Mutating a minibinder against Endonuclease VII

The target, Endonuclease VII: MKCCSKCKVEKPRSEFGKDKCRPDGLYPQCHECKSNAHKESYHKVAAKRLERKYGITSEQRAEMFEAQKGCCKICGKHESEQRRALAVDHCHTTGAVRGLLCDNCNRGIGYFRDNHEVLKAAIKYLGG

The starting binder, 74 residues long: SMEMFIARLQRDLRELLEELEPEDARRIREYAKQRDADGARRVLSGYDEDDLRYGMAQINGLLDQGVDMDFLDQ

Predicted starting complex, target first:
Amino acid sequence: MKCCSKCKVEKPRSEFGKDKCRPDGLYPQCHECKSNAHKESYHKVAAKRLERKYGITSEQRAEMFEAQKGCCKICGKHESEQRRALAVDHCHTTGAVRGLLCDNCNRGIGYFRDNHEVLKAAIKYLGG
Amino acid sequence: SMEMFIARLQRDLRELLEELEPEDARRIREYAKQRDADGARRVLSGYDEDDLRYGMAQINGLLDQGVDMDFLDQ
């Protein structure tokens, strides 16, 4: 038995990771506490990268996701229908975030460089 | 739940690797499958600090939970 230094609960030694640098060879926090700490720190790391890469907070992304019902803003494809999260789309001119798009729609409008006139011509070409 | 957190780490790592140079992604997958976090860190050290921290948080989190890293081949 070993007392977890974080939650103060006595747990079997099997609930602690090995750490040969410690007097008892065990990490002072139990697996559960270590995992919870990692979860909390991960959210901060992920949020920081999201803000740096896309200029939005985790809350802003979640609001767009809910507003779009988890679906691509252009084609309606749900996030679960692809391996990647919906991409954060930006206006190339203003930098403003426009919404969340599936991989295909995001790459598609990017290949057209957001050019409305070319996109209209493409629609006409296809018979629309 | 911890299952949901693991799934998030797996998804985030797959996405990150698709953003990296193909050879670097290949090396990281191989190091991760060998459970060699230091090898993966060395490859990620060629990227900015946010990518390094983000990627290593995913890899270390998955390795610490005993997750089979073969999911990276899917």
């Amino acid at each position: 038995m070993k007392c977890c230094s974080k939650c103060k609960v006595e747990k079997p030694r099997s609930e602690f990771g090995k750490d040969k640098c410690r007097p008892d060879g065990l990490y002072p926090q139990c697996h559960e506490c270590k995992s919870n700490a990692h979860k909390e720190s991960y959210h901060k790391v992920a949020a920081k990268r999201l803000e740096r890469k896309y200029g939005i907070t985790s809350e802003q992304r979640a609001e767009m996701f809910e507003a779009q019902k988890g679906c691509c803003k252009i084609c309606g494809k749900h996030e679960s229908e692809q391996r990647r999260a919906l991409a954060v789309d930006h206006c190339h001119t203003t930098g403003a975030v426009r919404g969340l798009l599936c991989d295909n729609c995001n790459r598609g409008i990017g290949y057209f460089r957001d050019n409305h006139e070319v996109l209209k011509a493409a629609i006409k070409y296809l018979g629309g | 739940s911890m299952e949901m957190f693991i799934a998030r780490l797996q998804r985030d790592l797959r996405e990150l690797l698709e953003e990296l140079e193909p050879e670097d992604a290949r090396r990281i997958r191989e190091y991760a499958k060998q459970r060699d976090a230091d090898g993966a860190r060395r490859v990620l050290s060629g990227y900015d600090e946010d990518d390094l921290r983000y990627g290593m948080a995913q890899i270390n989190g998955l390795l610490d939970q005993g997750v089979d890293m073969d999911f990276l081949d899917q």

The site combined a helical stretch of the target, where Y42, V45 and A46 sat among lysines and arginines, with a loop carrying R83, R84 and A85. The binder met it with helices 1 and 4. Every structure and every verdict on binding here was computed, not measured. Each mutant was built from, and compared with, the working design, meaning the best one up to that point.

1. With E15->S, E18->A and R53->D, the binder ended up with far better predicted binding. On helix 1, S15 kept the hydrogen bond to target A85's backbone, while A18 gave up a salt bridge to target R84. On helix 4, D53 removed a positive charge near target K48. Less repulsion plausibly helped, though no mutation was tested alone. All three were kept.

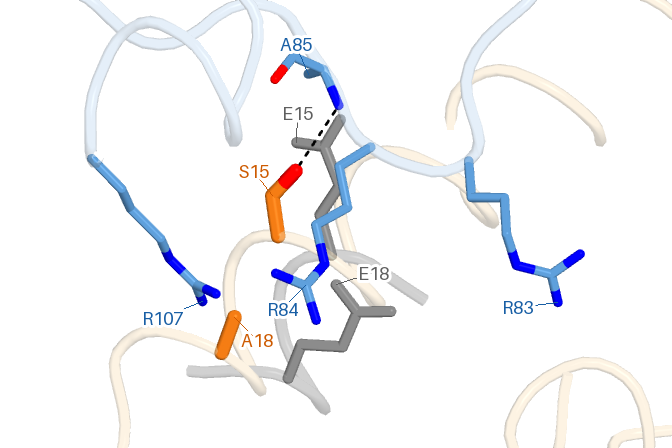
E15->S and E18->A near target R83, R84, A85 and R107, with old side chains gray, new ones orange and target residues blue. Throughout, dashed lines are the polar contacts of just the one model drawn; the discussion ignores those that don't recur across predictions.

2. M2->E with Y54->F, checked in silico, looked like a wash. E2 on helix 1 formed a salt bridge to target K39 and a hydrogen bond to S35. F54 on helix 4 covered target Y42, V45, A46 and R49 just as tyrosine had, suggesting the hydroxyl was dispensable. The working design stayed unchanged.

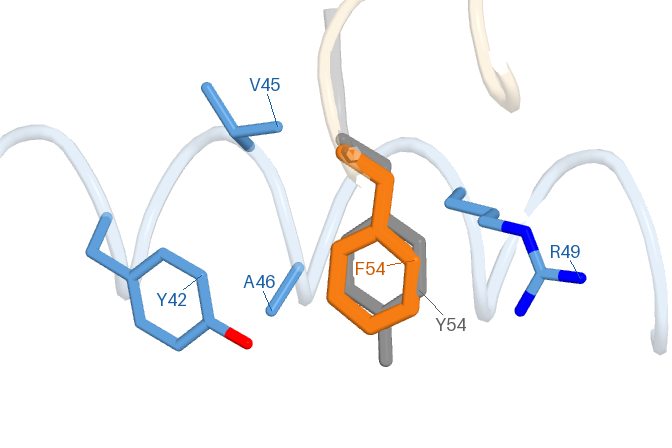
Y54->F beside target Y42, V45, A46 and R49.

3. E19->Q with Y54->E appeared very detrimental to predicted binding. Position 19 on helix 1 traded salt bridges with target R49 and K53 for a hydrogen bond to R49. E54 paired with target R49 but no longer reached Y42, so the new charge pair probably could not repay the lost ring and bridges.

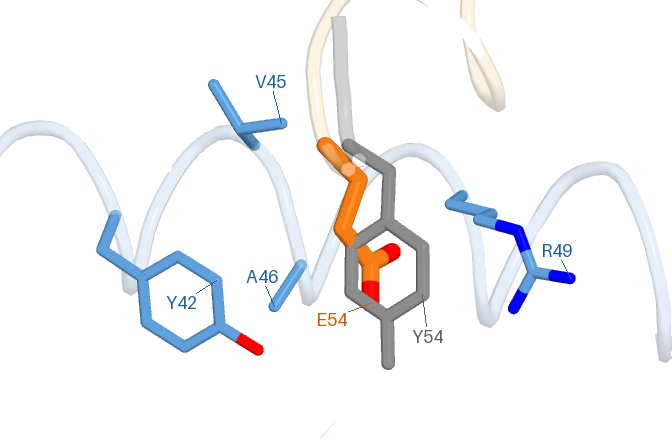
Y54->E beside target Y42, V45, A46 and R49.

4. As for R11->Y and F71->E, modelled binding ended up about where it had been. On helix 1, Y11 lay against target R83 and R84 as arginine had, and added E79 and S80. Position 71 on helix 5 made no lasting contact either way. Neither mutation was kept.

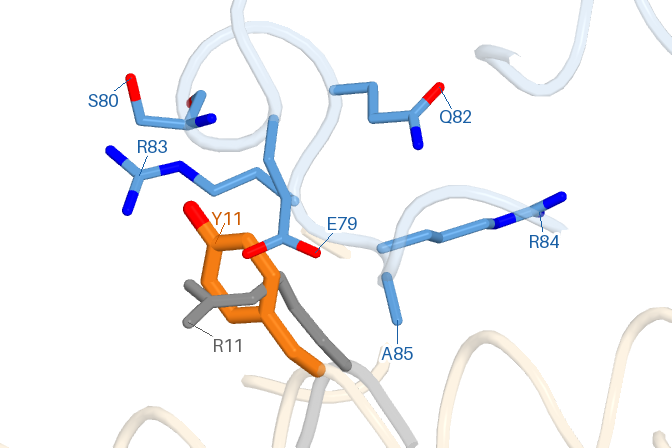
R11->Y among target E79, S80, Q82, R83, R84 and A85.

5. In silico, F5->Y, R14->K and D64->Y looked like an even trade. On helix 1, Y5 gained a hydrogen bond to target H38, while K14 lost the one to target R83's backbone. Position 64 on helix 4, previously unengaged, reached target H31 and K34. The set was left behind.

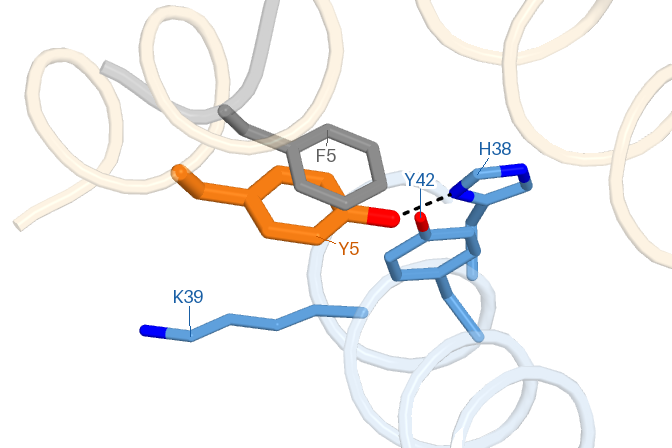
F5->Y next to target H38, K39 and Y42.

6. Y54->F with G61->A appeared beneficial to predicted binding, and both joined the working design. F54 kept the same neighbours, while A61, also on helix 4, rested against target H38, which glycine had only grazed. Alanine adds a methyl and favors helices, making it a plausible contributor, but it was never tested alone.

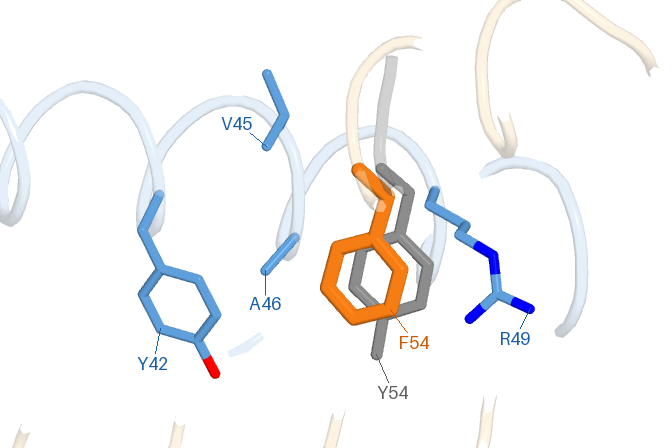
Y54->F with target Y42, V45, A46 and R49.

7. With R42->E and A61->Y, the binder ended up worse in the predictions. Binder position 42, on helix 3, stayed out of the interface. Y61 spread across target S35, H38 and K39, but binder R8 lost its packing against target Y42, and binder R11 its hydrogen bonds to the target backbone. The bulky ring may have shifted the fit.

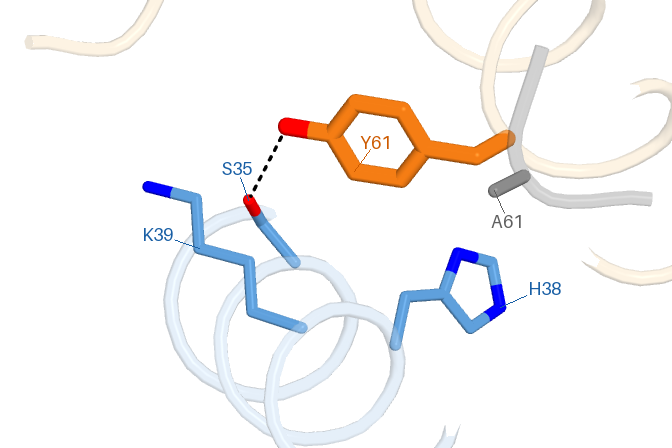
A61->Y near target S35, H38 and K39.

8. Run computationally, M4->E, F5->Y and Q65->R looked like a downgrade. Position 4 on helix 1 remained unengaged, Y5 hydrogen-bonded to target H38, and R65 on helix 4 reached target H31 where glutamine had skimmed S35 and H38. Meanwhile binder R11 let go of the backbone of target E79 and Q82, which may have outweighed those gains.

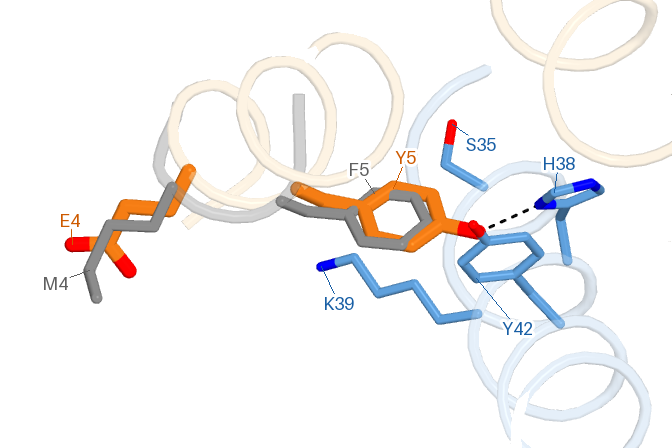
F5->Y and M4->E with target S35, H38, K39 and Y42.

9. R11->N with D51->A appeared highly damaging to modelled binding. The shorter N11 lost the hydrogen bonds to the backbone of target E79 and Q82, and A51 on helix 4 forfeited a salt bridge to target R49. Binder F54 also came away from target Y42. Either mutation could have been responsible.

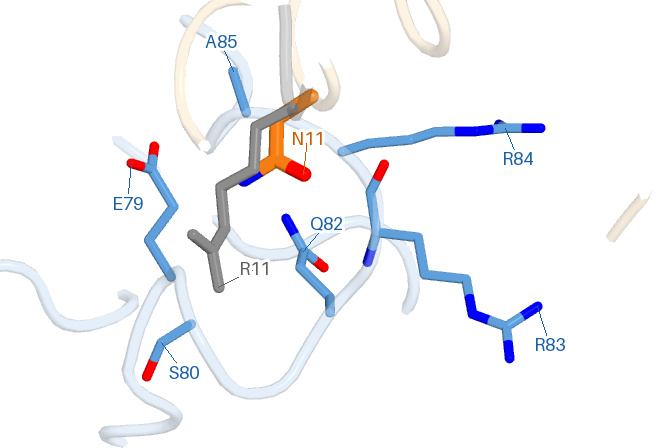
R11->N among target E79, S80, Q82, R83, R84 and A85.

10. As for Q58->I and D64->N, both on helix 4, predicted binding ended up better, and the pair was carried forward. I58 met target Y42 as glutamine had, but with a nonpolar side chain that may suit the ring better. Position 64, by now engaged, exchanged a salt bridge to target K34 and a hydrogen bond to H38 for a hydrogen bond to S35.

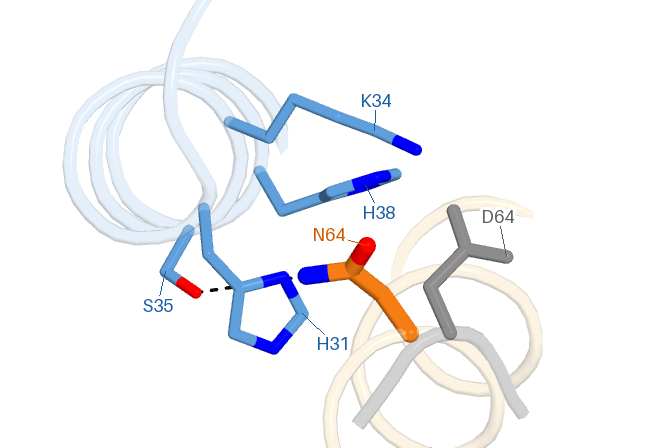
D64->N near target H31, K34, S35 and H38.

11. Checked in silico, S15->Q with D53->Y looked like a step down. Q15 leaned on target R84 but lost serine's hydrogen bond to the A85 backbone. Y53 touched target V45 as aspartate had. The missing bond, or the loss of negative charge facing a basic surface, could explain it.

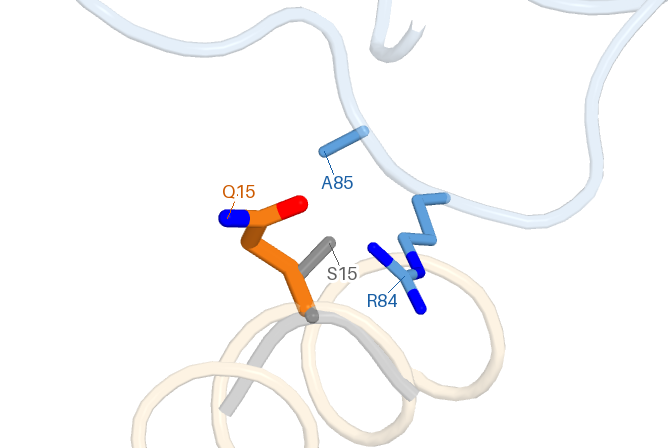
S15->Q beside target R84 and A85.

12. R11->A with S15->D appeared strongly detrimental to computed binding. A11 touched target R84 and A85 but fell short of E79 and R83. D15 gained a salt bridge to target R84 and lost the A85 backbone bond. Matching charges apparently could not make up for those losses.

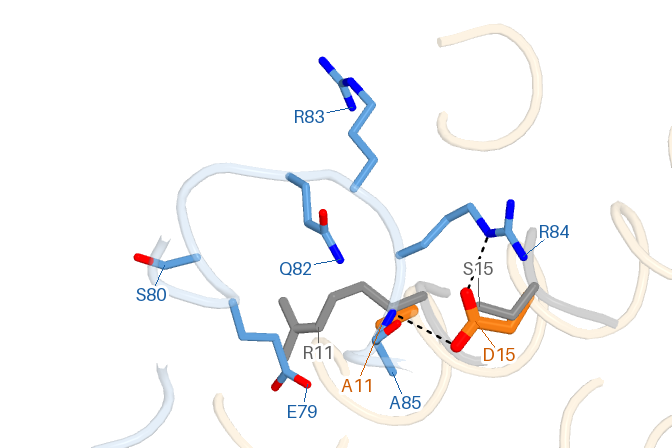
R11->A and S15->D with target E79, S80, Q82, R83, R84 and A85.

13. With R8->Q and F54->L, the binder was predicted to bind about as well as before. Q8 on helix 1 preserved both the hydrogen bond and the packing with target Y42. L54 lost target V45 but held Y42, A46 and R49, suggesting that a sizeable nonpolar side chain could stand in for the ring. Neither was adopted.

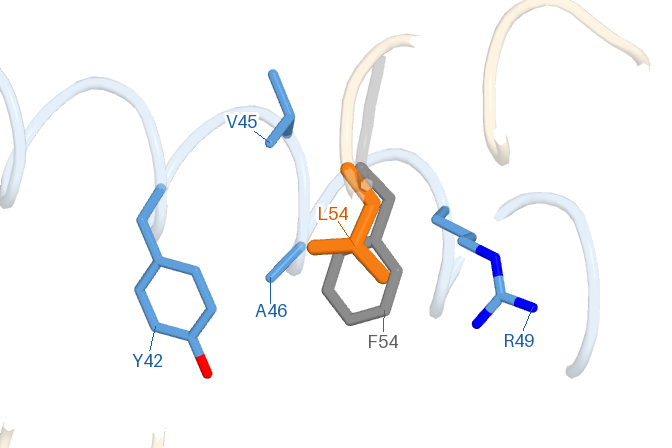
F54->L beside target Y42, V45, A46 and R49.

14. Once modelled, D12->I with A61->S looked like a downgrade. I12 on helix 1 could not replace aspartate's hydrogen bond to target Y42 and hardly reached it. S61, like alanine at this stage, only brushed target H38. The lost bond seemed a likely cause, though serine also favors helices less.

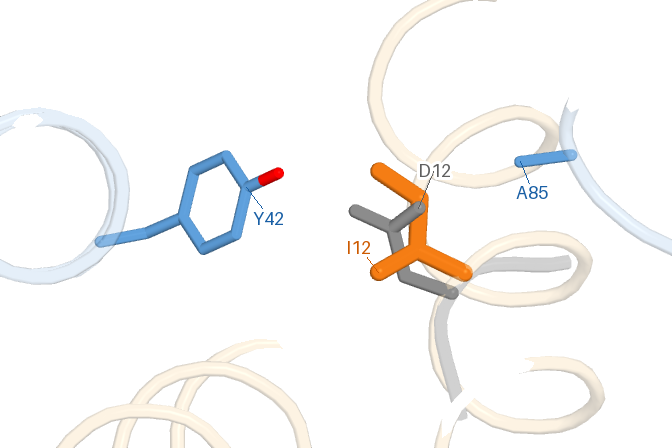
D12->I near target Y42 and A85.

15. Q10->H with F54->R appeared severely harmful to predicted binding. No reliable bound arrangement emerged, so there were no new contacts to read. Q10 on helix 1 had merely grazed target R83, whereas F54 had covered the nonpolar patch. Arginine there would presumably pack poorly and repel target R49.

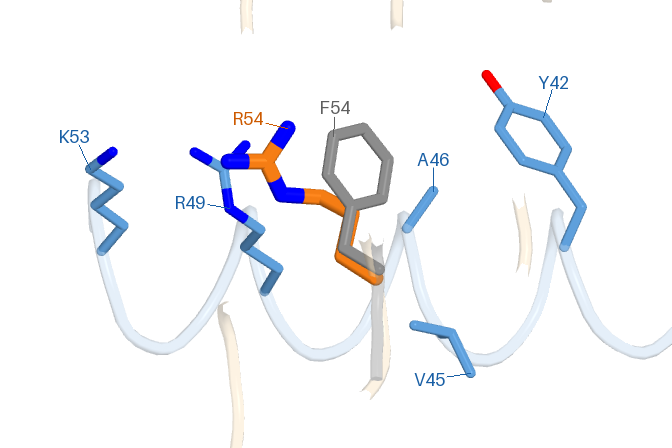
F54->R, laid onto the working design's pose, with target Y42, V45, A46, R49 and K53.

16. As for A57->L and Q65->L on helix 4, computed binding ended up far worse. L57 extended from target V45 to S41 and Y42, and L65 replaced a hydrogen bond to target S35 with nonpolar contact. Binder D53, I58 and N64 lost their holds on target V45, Y42 and S35 respectively, hinting at crowding.

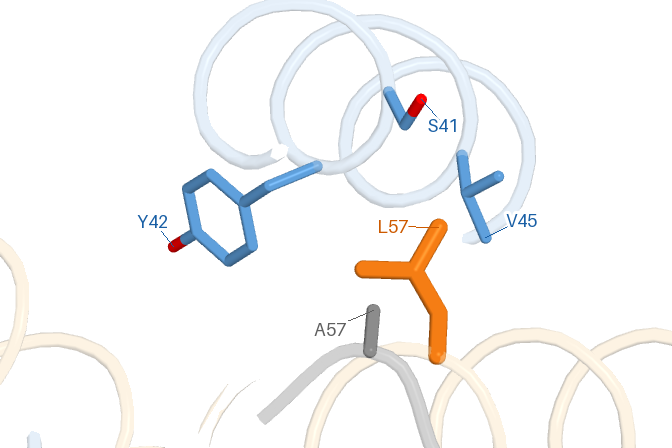
A57->L against target S41, Y42 and V45.

17. A57->V with N64->D, checked in silico, looked like a wash and was not kept. V57 reached the same target residues as leucine, but binder I58 stayed on target Y42, so the smaller branch perhaps fitted more easily. D64 recovered its bonds to target K34 and H38, while binder positions 64 and 65 both lost theirs to target S35.

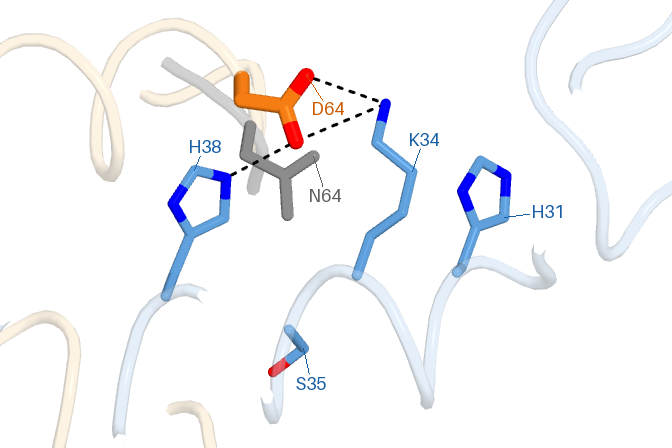
N64->D near target H31, K34, S35 and H38.

The best design overall was mutant 10, carrying E15->S, E18->A, R53->D, Y54->F, Q58->I, G61->A and D64->N. It was predicted to bind far better than the start, with a confidently modelled interface.

Its sequence: SMEMFIARLQRDLRSLLAELEPEDARRIREYAKQRDADGARRVLSGYDEDDLDFGMAIINALLNQGVDMDFLDQ

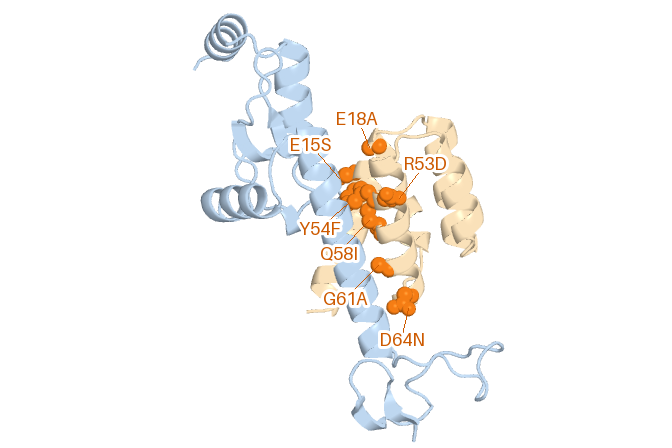
The final complex, target pale blue and binder pale orange, with side chains that differ from the start as orange spheres.

The predictions favored surrounding target Y42 with nonpolar binder residues (F5, L9, F54 and I58) and hydrogen-bonding partners (R8 and D12), with leucine tolerated at 54 and glutamine at 8. Around that core they favored acids, with binder E19, D50 and D51 pairing with the target's R49, R52 and K53 cluster, and aspartate at binder position 53. At the target loop, they preferred a large side chain at binder position 11 and a serine at 15 bonded to the backbone. Along helix 4, small residues suited 57 and 61, and polar ones suited 64 and 65.

Because the mutations came in groups, these preferences remained inferences. The things to avoid, going by the predictions, were a charge at binder position 54, bulk at 57 or 61, a short side chain at 11, and loss of the polar contacts at 12, 15, 19 or 51.